# Shaping a minibinder for a response regulator receiver protein

How does a small helical protein cover a surface where greasy side chains lie beside charged ones? Burying nonpolar groups is generally favorable, but taking water away from a charge has a cost. That is the problem posed by this site on a response regulator receiver protein from Sphingomonadaceae. All structures and binding effects here are computed predictions, not laboratory measurements.

Target sequence: MRILCVDDDGLVLAVTADLLRELGHDVVEAGGGGRAAEIIAAAGPPIDMLVTDIHMPGGPDGLQLAEYARRQQPGLPVIYFSGLAHVVPRNVEGVVLSKLCSLGQLQQAIEAMH

Starting binder, 67 residues: SEGIERFRRRFKRLARKHPEEVERNFDLLFDMLAAAYLPDISPEGYEELREEFKRRLDDFKREYYAQ

In silico complex, binder last:
């Protein structure tokens, strides 16, 4: 799959992208919600999944980014990575995973969204 | 084990590519990679590995910055 991976922390982004590539996916990295939105808007190949941090100061945050992405690609699968015990709105469509998940847990979440 | 070898390989690659960021964020990097590759590691094994990689990072710093 072609996955857009988004996090404003460069080390977290690099690690997350490497884990997704180890699972056999093609990863496009974005260092924040603004860059991710530009990639989504570009006339390039569509993405198959969005993997994004929830809290990205300076906006768009992960929830705003997912809403934008789904306006362009309705039904786009989204995985939200959380590093904190955050209250996620109950009406959020997608899967929430801890950034401290195992490789197997990440694989299972991706497979469950097909 | 294969999980530990994958952990070592990834840590080494990141430390080589992002030495300052790895230094600042050692705890986060270690915890993310350990969770990913070593989900079954015992608490004792976890701490041994953590101390080993703290030592390796210190050695890496001396070698990298002493150029």
């Amino acid at each position: 799959m072609r996955i857009l991976c988004v996090d404003d922390d460069g080390l977290v982004l690099a690690v997350t992208a490497d884990l997704l590539r180890e699972l056999g996916h093609d990863v496009v990295e974005a260092g924040g919600g603004g860059r991710a939105a530009e990639i989504i808007a570009a006339a390039g190949p569509p993405i198959d999944m969005l993997v994004t941090d929830i809290h990205m100061p300076g906006g768009p945050d992960g929830l705003q980014l997912a809403e934008y992405a789904r306006r362009q690609q309705p039904g786009l699968p989204v995985i939200y990575f959380s590093g904190l015990a955050h209250v996620v709105p109950r009406n959020v469509e997608g899967v929430v995973l801890s950034k401290l998940c195992s490789l197997g847990q990440l694989q299972q979440a991706i497979e469950a969204m097909h | 084990s294969e999980g530990i070898e994958r952990f070592r390989r990834r840590f080494k690659r990141l430390a080589r590519k992002h030495p300052e960021e790895v230094e600042r964020n050692f705890d986060l990097l270690f915890d993310m990679l350990a969770a990913a590759y070593l989900p079954d590691i015992s608490p004792e094994g976890y701490e041994e590995l953590r101390e080993e990689f703290k030592r390796r990072l210190d050695d890496f710093k001396r070698e990298y910055y002493a150029q």

Each mutant is made from the working design, the best so far, and compared with it. Residues belong to the binder unless marked as the target's.

## Helix 2 and the target's nonpolar patch

What do two tyrosines, H18Y/L28Y, accomplish? They are predicted to be harmless but no help, and are not kept. Loop residue 18 and helix 2 residue 28 go from grazing target Ala14 and Val12, respectively, to resting against them, so closer contact need not bring a gain.

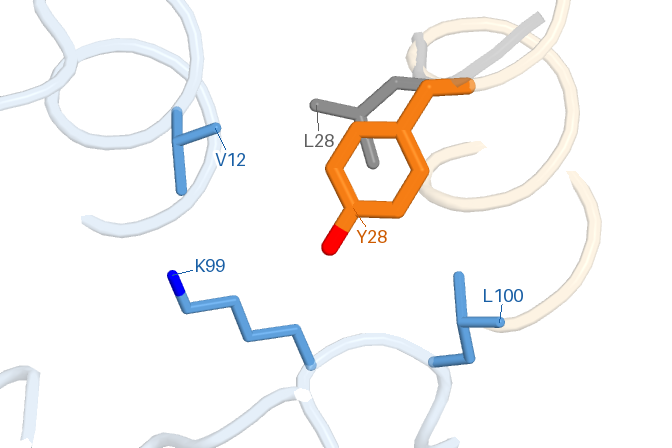
L28Y near target Val12, Lys99 and Leu100, with the old side chain gray, the new one orange and target residues blue. Throughout, dashed lines are the polar contacts of just the one model drawn; the description keeps to bonds found in a majority of the models.

How does D31W fare on helix 2? The calculation disfavors it. Asp31 only brushes target Leu100, and the tryptophan mutant cannot be placed reliably, perhaps because the ring lacks room. Aspartate stays.

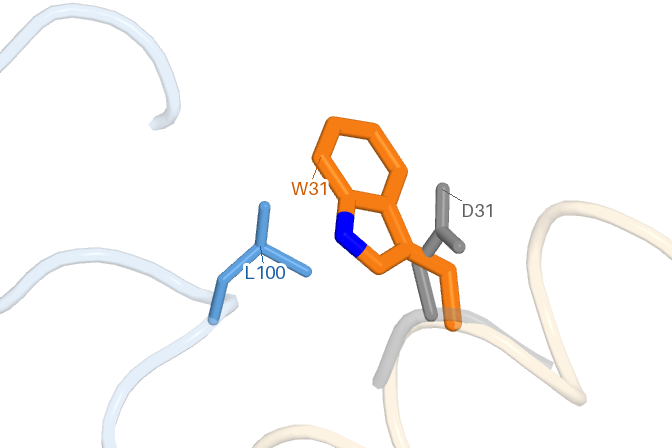
D31W beside target Leu100.

What about A36Y, farther along the helix? It is predicted to be harmful. Ala36 nestles against target Leu19 while its backbone hydrogen-bonds to that of target Leu103. The mutant has no dependable pose, suggesting that this close approach needs a small side chain. Alanine stays.

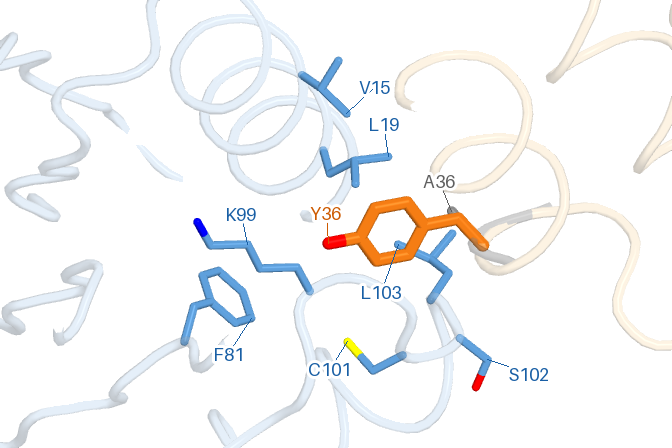
A36Y among target Val15, Leu19, Phe81 and Lys99 through Leu103.

## Helix 1 and the adjoining loop

Does swapping isomers with L14I matter? It is predicted to be helpful and enters the working design. On helix 1, Leu14 skims target Ala14 and Val15, whereas Ile14 packs against that valine, and His18 settles onto target Ala14. Branching nearer the backbone may fit this surface better than leucine's shape does.

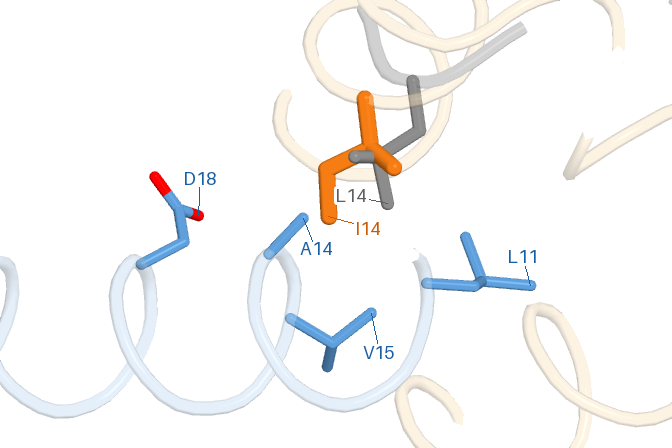
L14I facing target Leu11, Ala14, Val15 and Asp18.

What follows from R10L/H18L? The calculation favors the pair, and both are carried forward. Leu10 keeps arginine's packing against target Asp18 but gives up salt bridges to target Asp18 and Glu22. Leu18 touches the target more lightly than histidine, and Tyr37 stops packing against target Glu22. These losses do not explain the gain, although exposed salt bridges often contribute little because water competes for both charges.

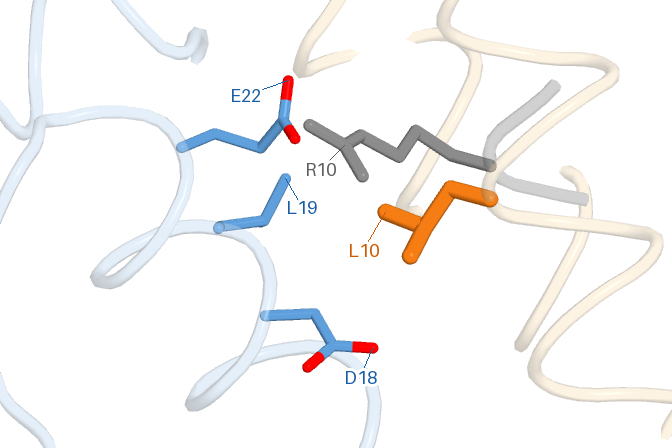
R10L near target Asp18, Leu19 and Glu22.

## The contact face and the scaffold behind it

Does E20A/D58E change anything? The predicted effect is neutral, and the working design stands. These positions, on helices 2 and 3, make no lasting contact with the target before or after.

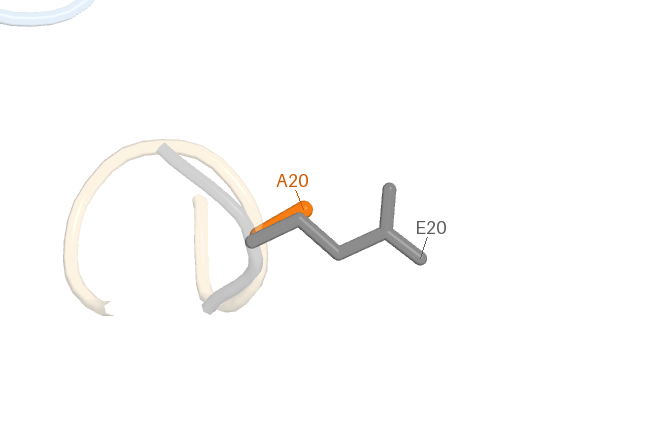
E20A, with no target residue near enough to draw.

How is L10K/K17G/M32R received? It is strongly disfavored and set aside. Lys10 forms salt bridges to target Asp18 and Glu22, while Tyr37 loses its hydrogen bond to the latter. Met32 lies against target Val12, Val15 and Leu100; Arg32 retains only Val15 of these, reaching instead to the backbone of target Lys99 and Cys101. A charge in this greasy patch may be costly, and Gly17, though it makes no contact, may loosen helix 1. The blame cannot be divided.

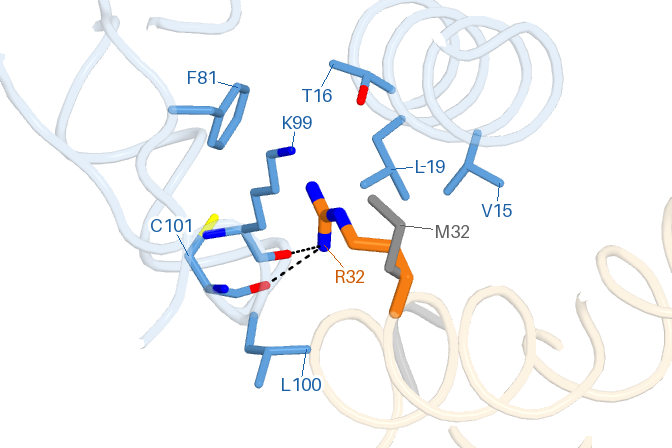
M32R among target Val15, Leu19, Lys99, Leu100 and Cys101.

What does F53M do on helix 3? It is predicted to be helpful and is adopted. Neither side chain steadily touches the target, so contacts offer no explanation; a change in the binder's own packing is one possibility.

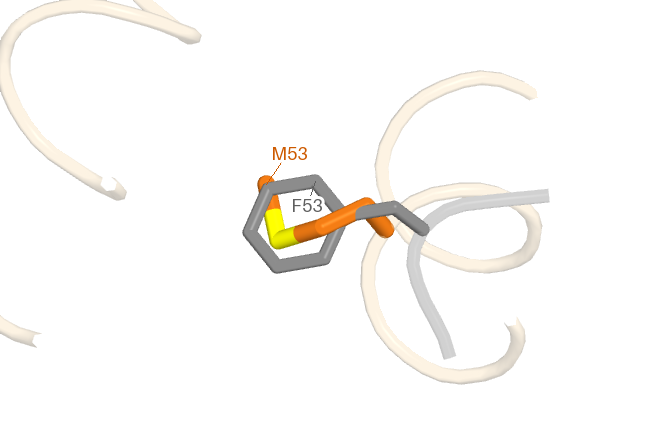
F53M, with no target residue close enough to show.

What if L10R/I14L restores two starting residues? The calculation disfavors this, so Leu10 and Ile14 remain. Arg10 bridges to target Glu22, but Leu14 slackens against target Val15 and Lys17 loses a salt bridge to target Asp18. The result agrees with the earlier preference for isoleucine, without isolating it.

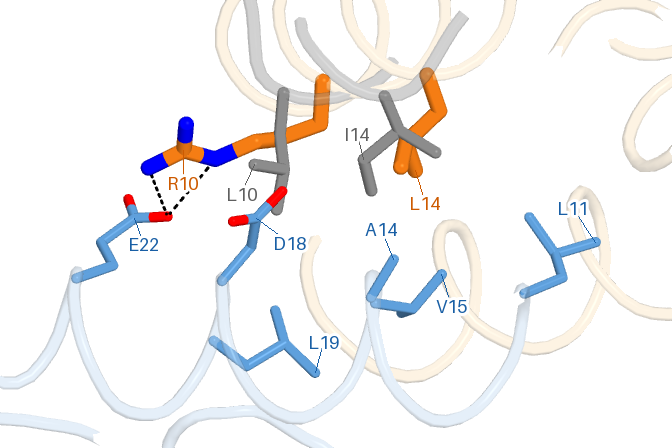
L10R/I14L opposite target Ala14, Val15, Asp18, Leu19 and Glu22.

Where does R9E/R13N/M32I lead? It is predicted to be harmless, without a gain, and is not kept. Helix 1 loses the salt bridges from Arg9 to target Glu22 and from Arg13 to target Asp18. Ile32 holds target Val15 and Leu100 but lets go of Val12, while Leu29 and Leu33 close onto target Val15. Either those bridges matter little or the new packing compensates.

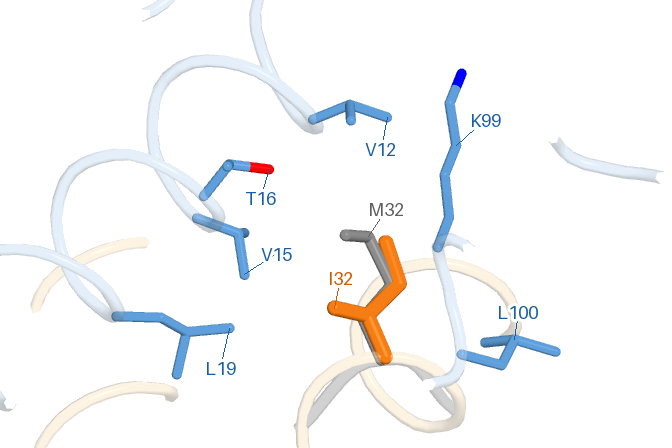
M32I near target Val12, Val15, Leu19 and Leu100.

And K61M, on helix 3? The calculation favors it, and it joins the working design. Neither lysine nor methionine has a steady target contact here. Ile14 gains packing against target Ala14, so the effect may be indirect.

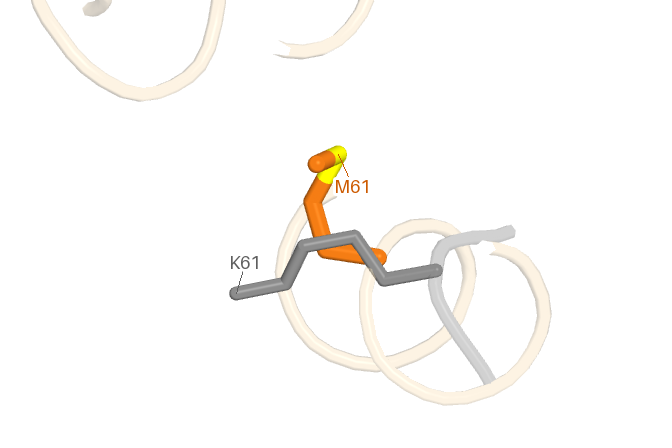
K61M, with no target residue within drawing range.

How does helix 1 respond to A15L? The substitution is predicted to make no real difference, and alanine stays. Neither residue engages the target, so the extra bulk apparently has nothing there to cover.

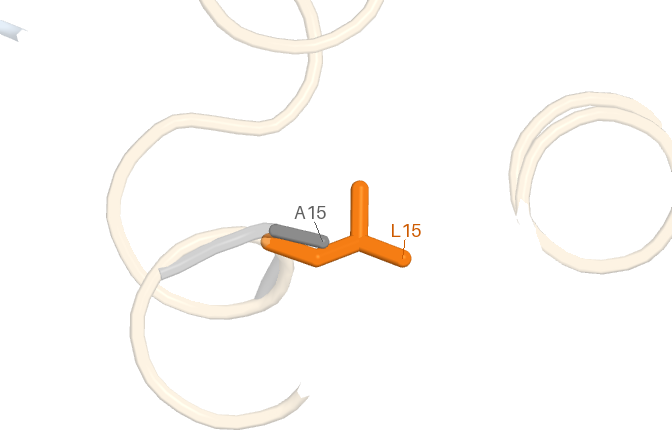
A15L, with no target residue nearby to display.

## Along the target's helix and loop

What comes of L18F/A36R? It is predicted to be very harmful and is dropped. Phe18 leans on target Ala14, which leucine only grazes. Arg36 still meets target Leu19 and reaches Ser102, but the backbone hydrogen bond to target Leu103 disappears. So do Pro39's contact with target Ser102 and Arg6's salt bridge to target Glu22. Together with A36Y, this suggests that bulk at position 36 pries the backbones apart.

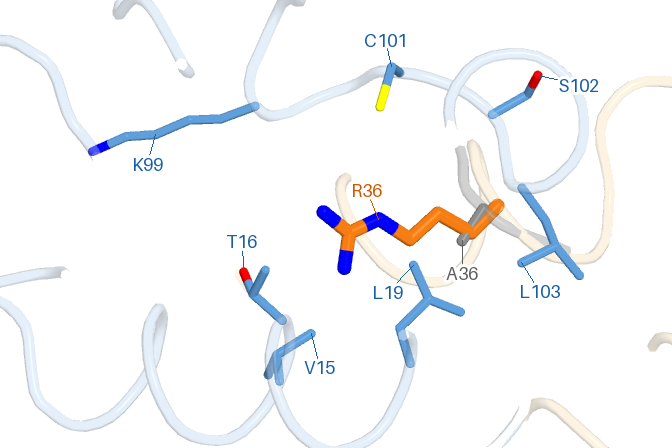
A36R among target Val15, Leu19, Ser102 and Leu103.

How does L10M/I14M/E21L compare? It is favored by the calculation and becomes the working design. Met10 preserves leucine's contacts with target Asp18 and Leu19, while Met14 covers target Ala14 and Val15 and adds Asp18. Leu21 on helix 2 stays at the fringe, near target Gly10 and Leu11. Tyr37 regains packing against target Glu22 as Arg13 loses a salt bridge to it. Flexible methionines may follow the surface well, but no substitution can take sole credit.

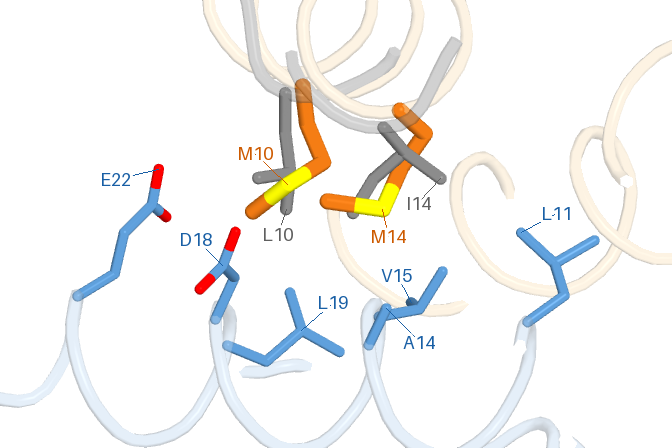
L10M/I14M across from target Ala14, Val15, Asp18, Leu19 and Glu22.

What happens with L21F/N25Y/M32G on helix 2? The calculation strongly disfavors it, and it is discarded. No trustworthy pose emerges. Glycine removes the side chain covering target Val12, Val15 and Leu100 and tends to destabilize helices. The rings may also crowd target Leu11, where Asn25 ordinarily rests.

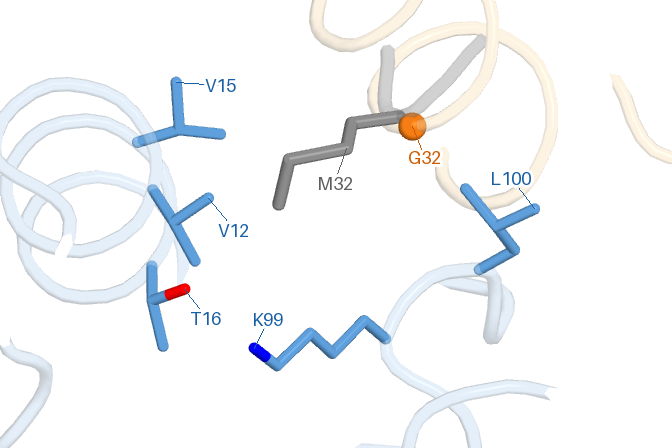
M32G, laid onto the working design's pose, near target Val12, Val15 and Leu100.

How does the aromatic pair M14W/L28F do? It is predicted to be very harmful, leaving the working design unchanged. Trp14 retains target Ala14 and Val15 and hydrogen-bonds to Asp18, while Phe28 presses on target Leu11 and Val12. Leu18 and Leu29 both lose hold of target Leu11, although Leu21 gains it. The rings may disturb the surrounding fit, but the contacts do not clearly explain so large a penalty.

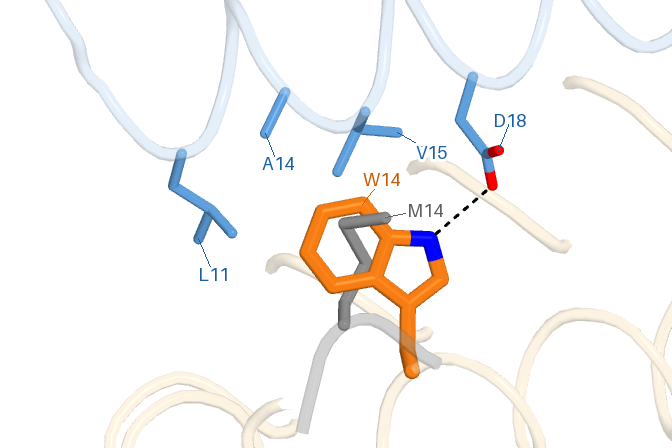
M14W beside target Leu11, Ala14, Val15 and Asp18.

What does M14I do alone? It is predicted to be harmless but no better, so methionine stays. Both side chains cover target Ala14, Val15 and Asp18; Met10 gains target Glu22 while Leu29 loses target Leu11. The earlier triple substitution therefore probably owes little to Met14 itself.

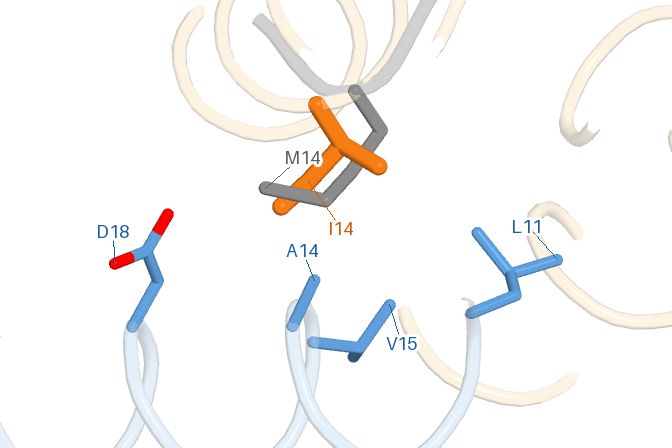
M14I facing target Leu11, Ala14, Val15 and Asp18.

## The whole interface

The best design overall carries R10M/L14M/H18L/E21L/F53M/K61M. The calculation strongly favors it over the start and models its interface with confidence.

Final sequence: SEGIERFRRMFKRMARKLPELVERNFDLLFDMLAAAYLPDISPEGYEELREEMKRRLDDFMREYYAQ

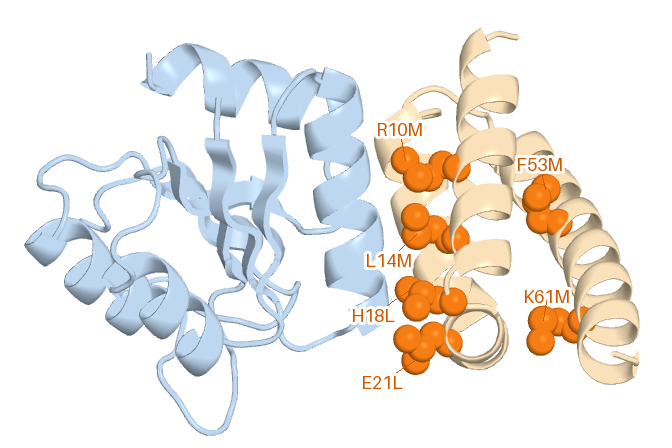
The final complex, with the target pale blue, the binder pale orange and side chains that differ from the start as orange spheres.

The predictions favor a largely nonpolar face built on helix 2. Asn25 and Leu29, helped by Leu18 in the loop, cover target Leu11. Met32 spans target Val12, Val15 and Leu100, with Ala35 also on Leu100. Small Ala36 appears to permit the backbone hydrogen bond to target Leu103. Beside it, Tyr37 lies against target Leu19 and hydrogen-bonds to Glu22, and Pro39 meets target Ser102.

On helix 1, they favor isoleucine or methionine at position 14 and, judging from combined substitutions, leucine or methionine at position 10. Away from the target, methionine is preferred at positions 53 and 61. Extra salt bridges bring no dependable predicted gain. The predictions argue against tryptophan at 31 and bulk at 36 and, less certainly because other substitutions accompany them, against arginine or glycine at 32 and tryptophan at 14.